Scientist: The starting design is a 66-residue minibinder with four helices, set against a DUF3833 family protein from Sphingomonadales.

The target sequence is MRPHGALQRWVGMRLLFSMSLILVAGCAGTPRLPAADVEAAAFPAIRFFEGRTEGSGRLKVVLKAPVPVTVQSLGRVAGDGSILLTQRIREGAKPERTREWQIREIAPGRYSGALTDAVGPVTGEARGNRLRFAYRMRSGLDVEQWLTLARDGRSADNVLVVRKFGVTVATLQETIRKVG

The starting binder is SDEFVAKLVAFFREYFRRGGVSEEEFEELLRKHGIPKEDFKDFFENADPDSPAAREVRKAIEEAAQ

Predicted structure:
């Protein structure tokens, strides 16, 4: 099978797991985070993602033009209180792909879980209306993302930063909304 | 600059010749090719993807990785 795009190979080993790990430079600095409200009630991650949510944003990968991203998500809460979150991701003109998260609250405002392409755990912490997740992808990328809950509790801005060797290689700015 | 782009091209040729590198090897490879890490980061984070430099580096990555 012929590899598609050497930039993909530079980011990871052919990134058999795909496009979520793609980079752009250019007009892309690290996006600024919205102001946080640390006095707000802790971002209720499991409740926010329960049911349907939709994300829309732009992915900036180094050396490439930014591309639109949409994410359709379905979260189901299990009897033990954990959430299984299935995502369908469209990135630019690329084929749709899917990911699954499993997230559990292990202490007030603290989360642990798994993600299909991650190595080791996903960790999360809510402080006020800000929720941070961190994880490492199988391709060797380190990901951090910060969600900031809107006052109405039904949308969040998500800023995601991907690093390889300590170098920022991609950013995503996205708005996530509860649907229905 | 043309010189900086040439260093990046040489860096990526060696990177792919080795089949990738560890985190420790990455920094050593940058030093070997005379590329300050801060300049590497600045180029990748801030270069205009339509600039001649970005296109040249992207092309060189494609060639080196075949």
């Amino acid at each position: 099978m012929r590899p598609h795009g050497a930039l993909q190979r530079w980011v990871g080993m052919r990134l058999l797991f795909s496009m979520s790990l793609i980079l752009v430079a250019g007009c892309a600095g690290t996006p600024r985070l919205p102001a946080a409200d640390v006095e707000a009630a802790a971002f209720p991650a499991i409740r926010f993602f329960e049911g349907r949510t939709e994300g829309s944003g732009r992915l900036k990968v180094v050396l490439k033009a930014p591309v639109p991203v949409t994410v359709q998500s379905l979260g189901r809460v299990a009897g033990d209180g954990s959430i299984l979150l299935t995502q369908r991701i469209r990135e630019g003109a690329k084929p749709e792909r899917t990911r699954e998260w499993q997230i559990r609250e292990i202490a007030p405002g603290r989360y642990s879980g798994a993600l299909t392409d991650a190595v080791g755990p996903v960790t999360g912490e809510a402080r006020g209306n800000r929720l941070r997740f961190a994880y490492r992808m199988r391709s060797g990328l380190d990901v951090e993302q910060w969600l900031t809950l809107a006052r109405d509790g039904r949308s969040a801005d998500n800023v995601l930063v991907v690093r390889k060797f300590g170098v920022t290689v991609a950013t995503l700015q996205e708005t996530i909304r509860k649907v229905g | 600059s043309d010189e900086f782009v040439a260093k990046l091209v040489a860096f990526f040729r060696e990177y792919f010749r080795r089949g990738g590198v560890s985190e420790e090897e990455f920094e050593e490879l940058l030093r070997k090719h005379g590329i300050p890490k801060e300049d590497f980061k600045d180029f990748f984070e801030n270069a205009d993807p339509d600039s001649p430099a970005a296109r040249e580096v992207r092309k060189a990555i494609e060639e080196a990785a075949q």

How does it sit?

Colleague: Every structure and outcome here is computed, not measured in an experiment. Helix 1 lies against the target's R9 and W10, and helix 2 against its F165. Helix 3 spans the target's V62, L63, V167 and T168, with hydrogen bonds from binder K37 and E45. Helix 4 meets the target's A6 and L7, and its R58 hydrogen-bonds to the backbone of target L63.

Scientist: Each variant mutates the incumbent, the best binder so far. What about F16W with F26M? F16 rests on the target's R9 and W10, and F26 on its F165.

Colleague: The pair is predicted to be very damaging. No reliable pose emerges, so the cause is unclear: tryptophan may be too bulky, or methionine may poorly replace an aromatic ring.

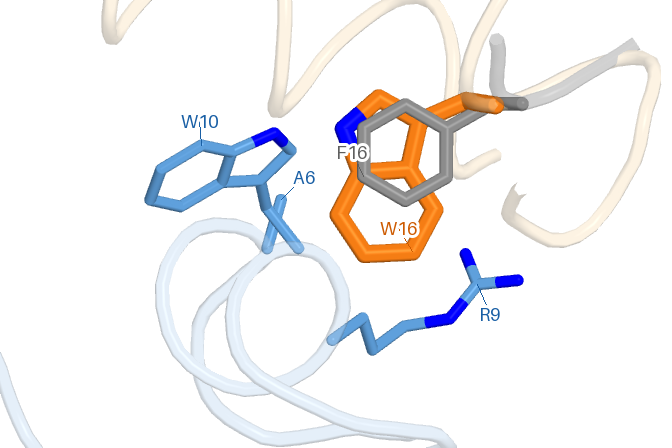
F16W near target A6, R9 and W10, with the old side chain gray, the new one orange and target residues blue. Here and below, any dashes link polar atoms that lie close in one sampled model; the discussion ignores those that don't recur across predictions.

Scientist: And F44V with V57D? F44 lies against the target's V62 and L63, while V57 just grazes L63.

Colleague: That comes out far behind in the prediction, without a dependable pose. Shrinking one side chain and charging another probably both suit this greasy patch poorly.

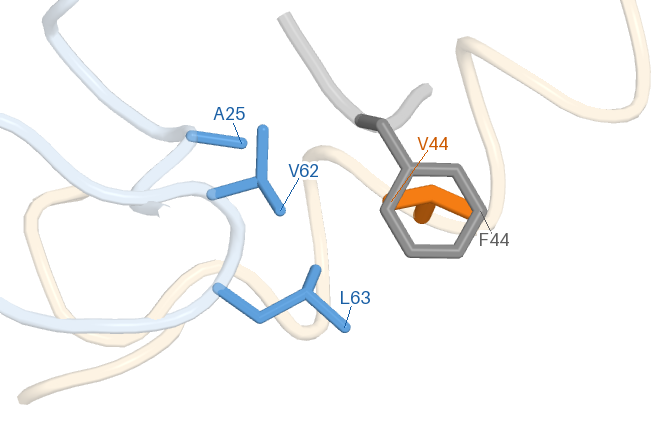
F44V with target A25, V62 and L63.

Scientist: F16L and E45D? F16 covers the target's R9 and W10, and E45 hydrogen-bonds to both the side chain and backbone of its T168.

Colleague: They are predicted to be severely damaging, and the binder's placement becomes uncertain. Aspartate keeps the charge but is one carbon shorter, so it may not reach T168. The lost ring could also matter.

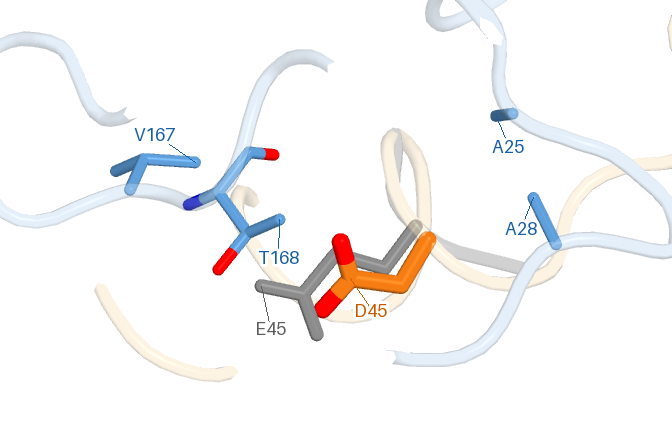
E45D with target A25, A28, V167 and T168.

Scientist: What of A54V and E62D in helix 4? A54 skims the target's L63, and E62 its A6.

Colleague: The variant comes out behind in the prediction. V54 now rests on L63 and D62 still skims A6, so contacts don't explain the loss. Both new residues are poorer helix formers, which may contribute.

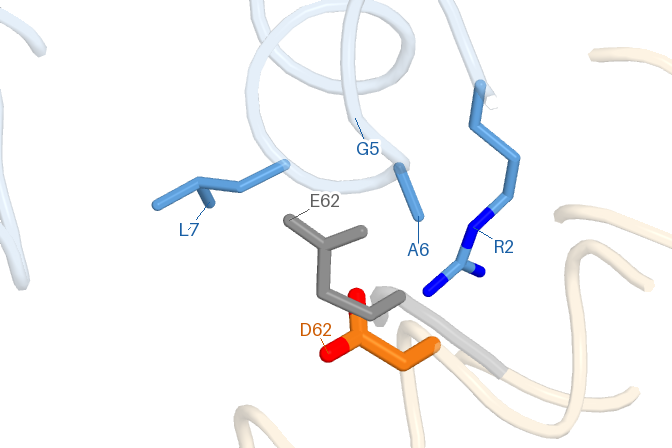
E62D with target R2, G5, A6 and L7.

Scientist: Now D48S with E62V. D48, in a loop, makes no consistent contact, and E62 only brushes the target's A6.

Colleague: This is predicted to be highly damaging, with no trustworthy pose. The old contacts offer little explanation, though removing two acidic residues might disturb the binder's own structure.

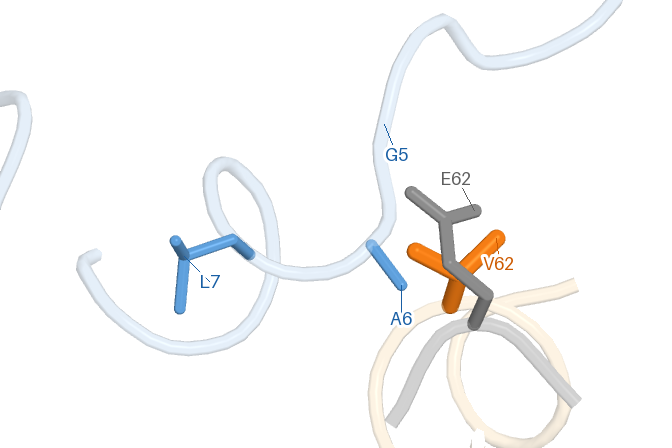
E62V with target G5, A6 and L7.

Scientist: E23L with F26W? Both old residues lean on the target's F165, and E23 is also near the like-charged target D142.

Colleague: It comes out well behind in the prediction and finds no convincing pose. Any relief of charge repulsion seems outweighed, perhaps because tryptophan crowds F165.

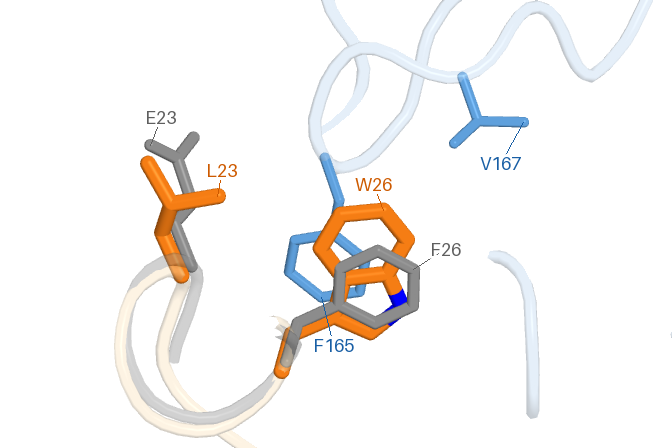
E23L and F26W with target F165 and V167.

Scientist: How about F12Q and N46D? F12 sits on the target's W10, and N46 lightly touches its A28 and G29.

Colleague: The predicted damage is large, and no pose is reliable. Polar glutamine may weaken both the aromatic contact and the binder's core, though the added charge cannot be excluded.

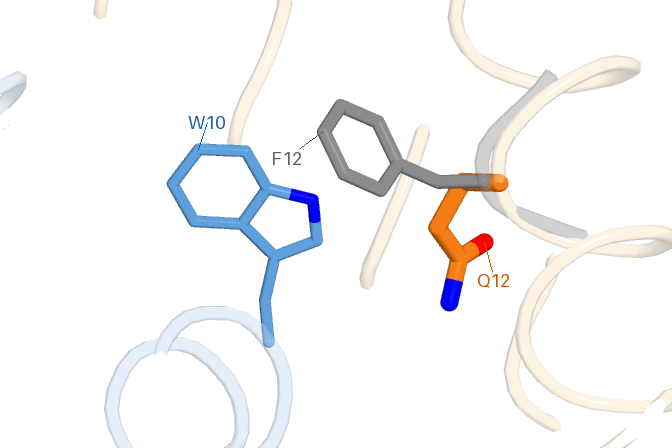
F12Q with target W10.

Scientist: Take F16G with V21P. F16 meets the target's R9 and W10, and V21, in a loop, grazes its F165.

Colleague: This comes out behind in the prediction. The pose shifts, G16 has no lasting contact, and P21 still grazes F165. Lost packing may contribute, but the variants with tryptophan or leucine at 16 fare worse, so their partner mutations may matter considerably.

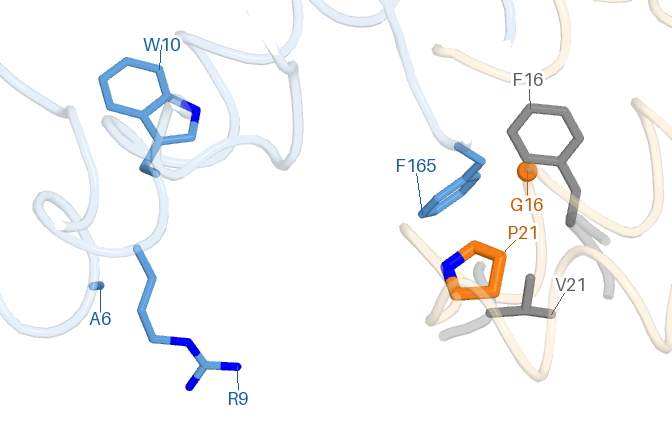
F16G and V21P with target A6, R9, W10 and F165.

Scientist: F40S and A47I? F40 bridges the target's W10 and V167, while A47 has no regular partner.

Colleague: Together they are predicted to be very damaging, leaving the pose unresolved. Serine plausibly leaves a hole between two hydrophobic residues, and isoleucine may also strain the loop.

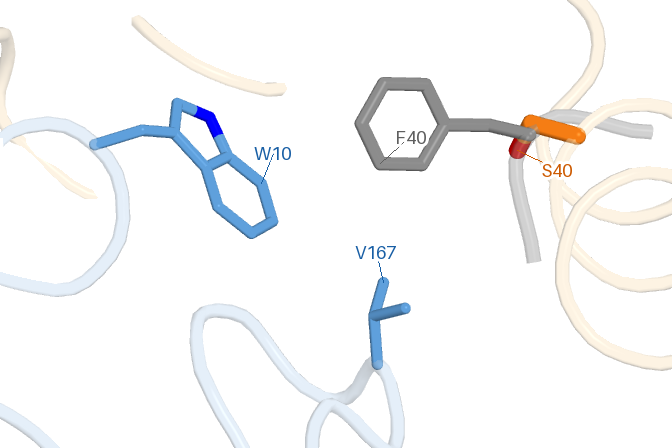
F40S with target W10 and V167.

Scientist: What about V21I with F44M? V21 brushes the target's F165, and F44 covers its V62 and L63.

Colleague: This comes out ahead in the prediction and becomes the incumbent. In a shifted pose, M44 keeps the L63 contact and gains a backbone-to-backbone hydrogen bond with target C27, while I21 still only brushes F165. Methionine, long and flexible, may let the helix settle better, though neither mutation appears alone.

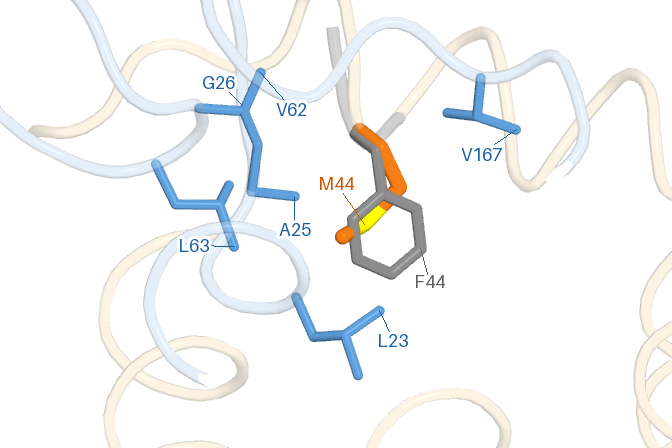
F44M with target L23, A25, G26, V62, L63 and V167.

Scientist: On that background, K41I and A65E? K41 lies along the target's V167, and A65 now has only slight contact with its R9.

Colleague: They are predicted to be damaging. The binder sits differently, with I41 on target L63 and K64, and E65 grazing target R14. Branched isoleucine may not lie along V167 as lysine's long chain does.

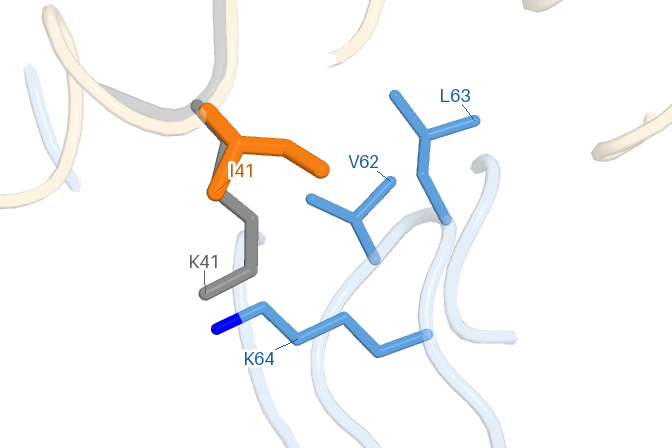
K41I with target V62, L63 and K64.

Scientist: E23W with V57F? In the incumbent, E23 rests on the target's F165 and V57 on its L63.

Colleague: The variant comes out far behind in the prediction. In a different pose, W23 touches the target's G29, K60, V62 and T168 through A170, while F57 loses steady contact. The larger rings may not fit the earlier arrangement, and a broad new contact need not be a better one.

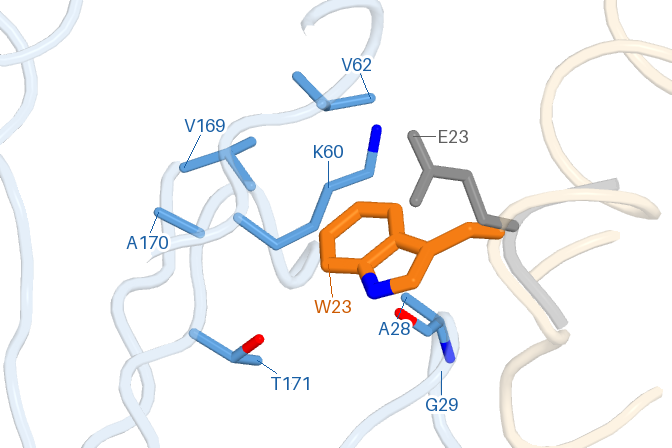
E23W with target A28, G29, K60, V62, V169, A170 and T171.

Scientist: Consider two loop mutations, S22R and A47L. S22 skims the target's F165, and A47 its G26, C27 and L63.

Colleague: These are predicted to be strongly damaging, with no dependable pose. Such light contacts explain little, but the loops may need small residues.

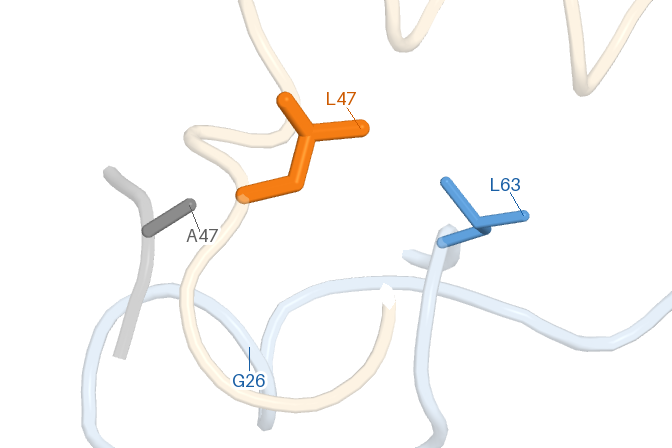
A47L with target G26 and L63.

Scientist: And K41Y with A47L? K41 lies on the target's V167, and A47 has those same light contacts.

Colleague: Again it comes out far behind in the prediction, with placement uncertain. Every variant enlarging A47 has done badly, suggesting limited room, although tyrosine could share the blame.

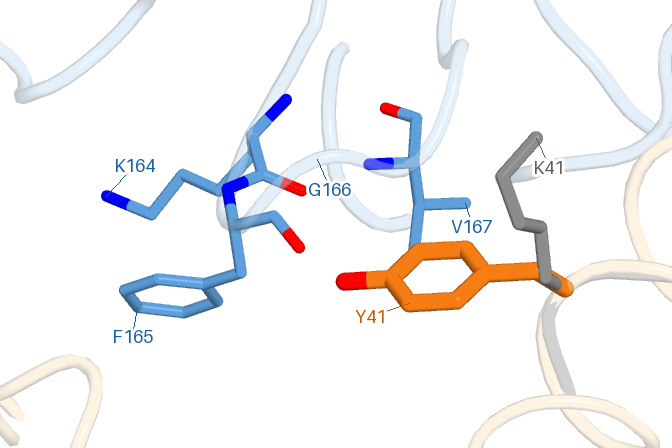
K41Y with target K164, F165, G166 and V167.

Scientist: K37R and A65R? K37 hydrogen-bonds to the backbone of target F165, and A65 grazes target R9.

Colleague: The pair is predicted to be advantageous, so it is carried forward. The pose shifts, R37 keeps the hydrogen bond, and R65 brushes target S18 and L21. Arginine may offer better bonding geometry, but the contacts don't clearly explain the gain.

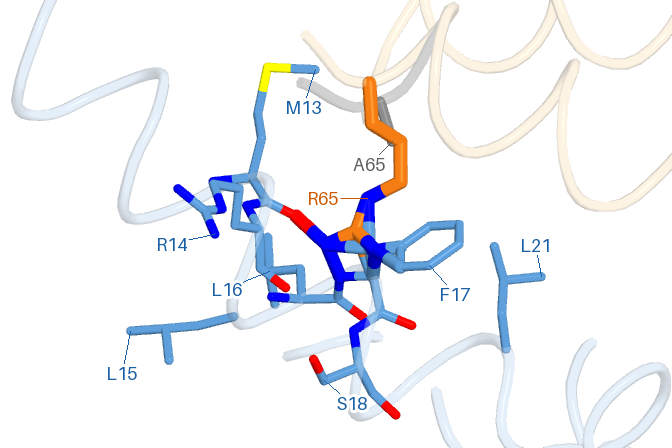
A65R with target M13, R14, L15, L16, F17, S18 and L21.

Scientist: What about A10T with R37Y? Binder A10 has no steady contact, and R37 holds that bond to the target's F165 backbone.

Colleague: It comes out ahead in the prediction and is the new incumbent. Y37 preserves the bond and adds packing on target V167, while T10 still has no steady partner. Tyrosine is the likelier contributor, offering both a hydroxyl and a ring, though it isn't isolated. Positive charge seems unnecessary here.

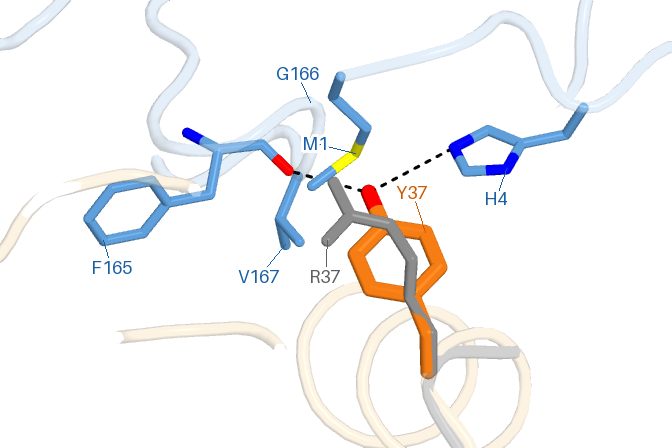
R37Y with target M1, H4, F165, G166 and V167.

Scientist: F26L and R58Q? F26 contacts the target's F165. R58 lies against its L63 and K64 and hydrogen-bonds to the L63 backbone.

Colleague: These are predicted to be very damaging. The pose changes, putting L26 on target V62 and leaving Q58 grazing F165. Losing a ring at one loop and a long hydrogen-bond donor at the other probably loosens both anchors.

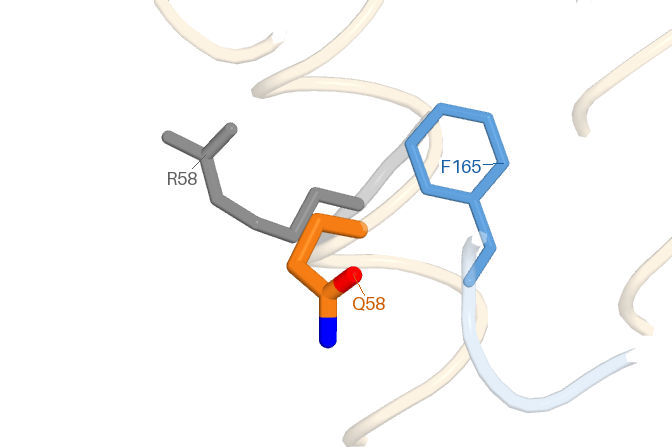
R58Q with target F165.

Scientist: S22D with K41A? S22 brushes the target's F165, and K41 now hydrogen-bonds to its G166 backbone while lying on V167.

Colleague: That comes out far behind in the prediction. The binder lies differently, with D22 skimming target C27 and A41 making no consistent contact. Alanine cannot supply lysine's side-chain bond or reach, a likely cost, though aspartate may add to it.

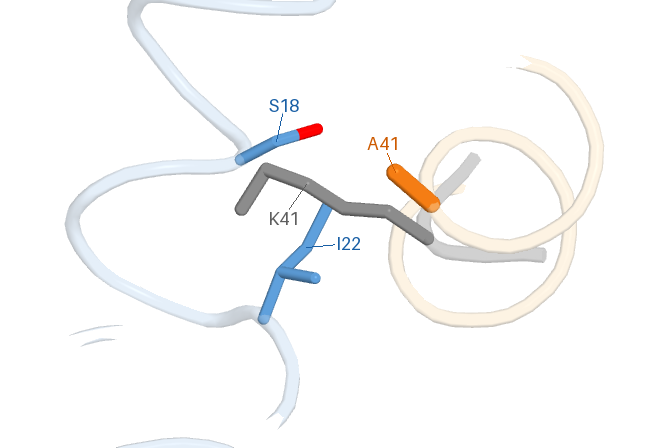
K41A with target S18 and I22.

Scientist: Which design is best overall?

Colleague: The incumbent carrying A10T, V21I, K37Y, F44M and A65R. It comes out far ahead of the start in the prediction, with a confidently modelled interface.

Its sequence is SDEFVAKLVTFFREYFRRGGISEEEFEELLRKHGIPYEDFKDFMENADPDSPAAREVRKAIEEARQ

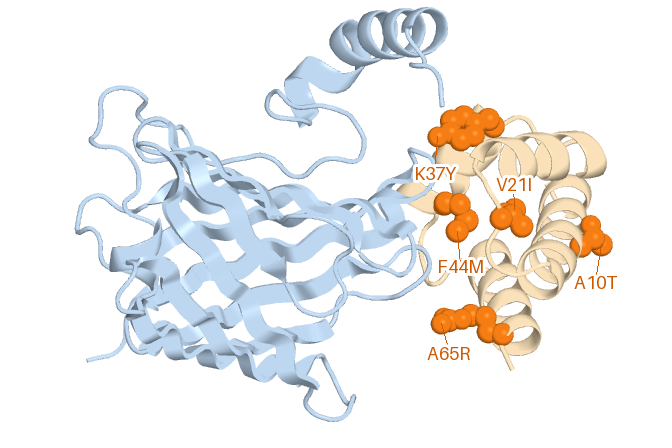
The final complex, with the target pale blue, the binder pale orange and side chains differing from the start as orange spheres.

Scientist: So what does this target want from a binder?

Colleague: The predictions favor covering two neighboring patches, target V62 to A65 and K164 to T168, with hydrophobic packing and hydrogen bonds to the backbone. The initial W10 contacts drop out of the final interface.

On the first patch, they favor flexible M44 and hydrophobic F43 and V57 around target L63, P49 against target K64 and A65, and a long donor, R58, reaching the L63 backbone.

On the second, binder Y15, E23 and F26 surround target F165, with Y15 also bonding to target K164, and F40 covers target V167. Binder Y37, K41 and E45 each pair packing on V167 with a bond to the target's backbone, at F165, G166 and T168 respectively. Those positions seem to need both reach and a polar tip.

The predictions disfavor shortening 41, 45 or 58, replacing F26, putting polar residues at 12, 40 or 57, and enlarging 22, 23, 47 or 57. Since the mutations all come in pairs, each single-position lesson remains an inference.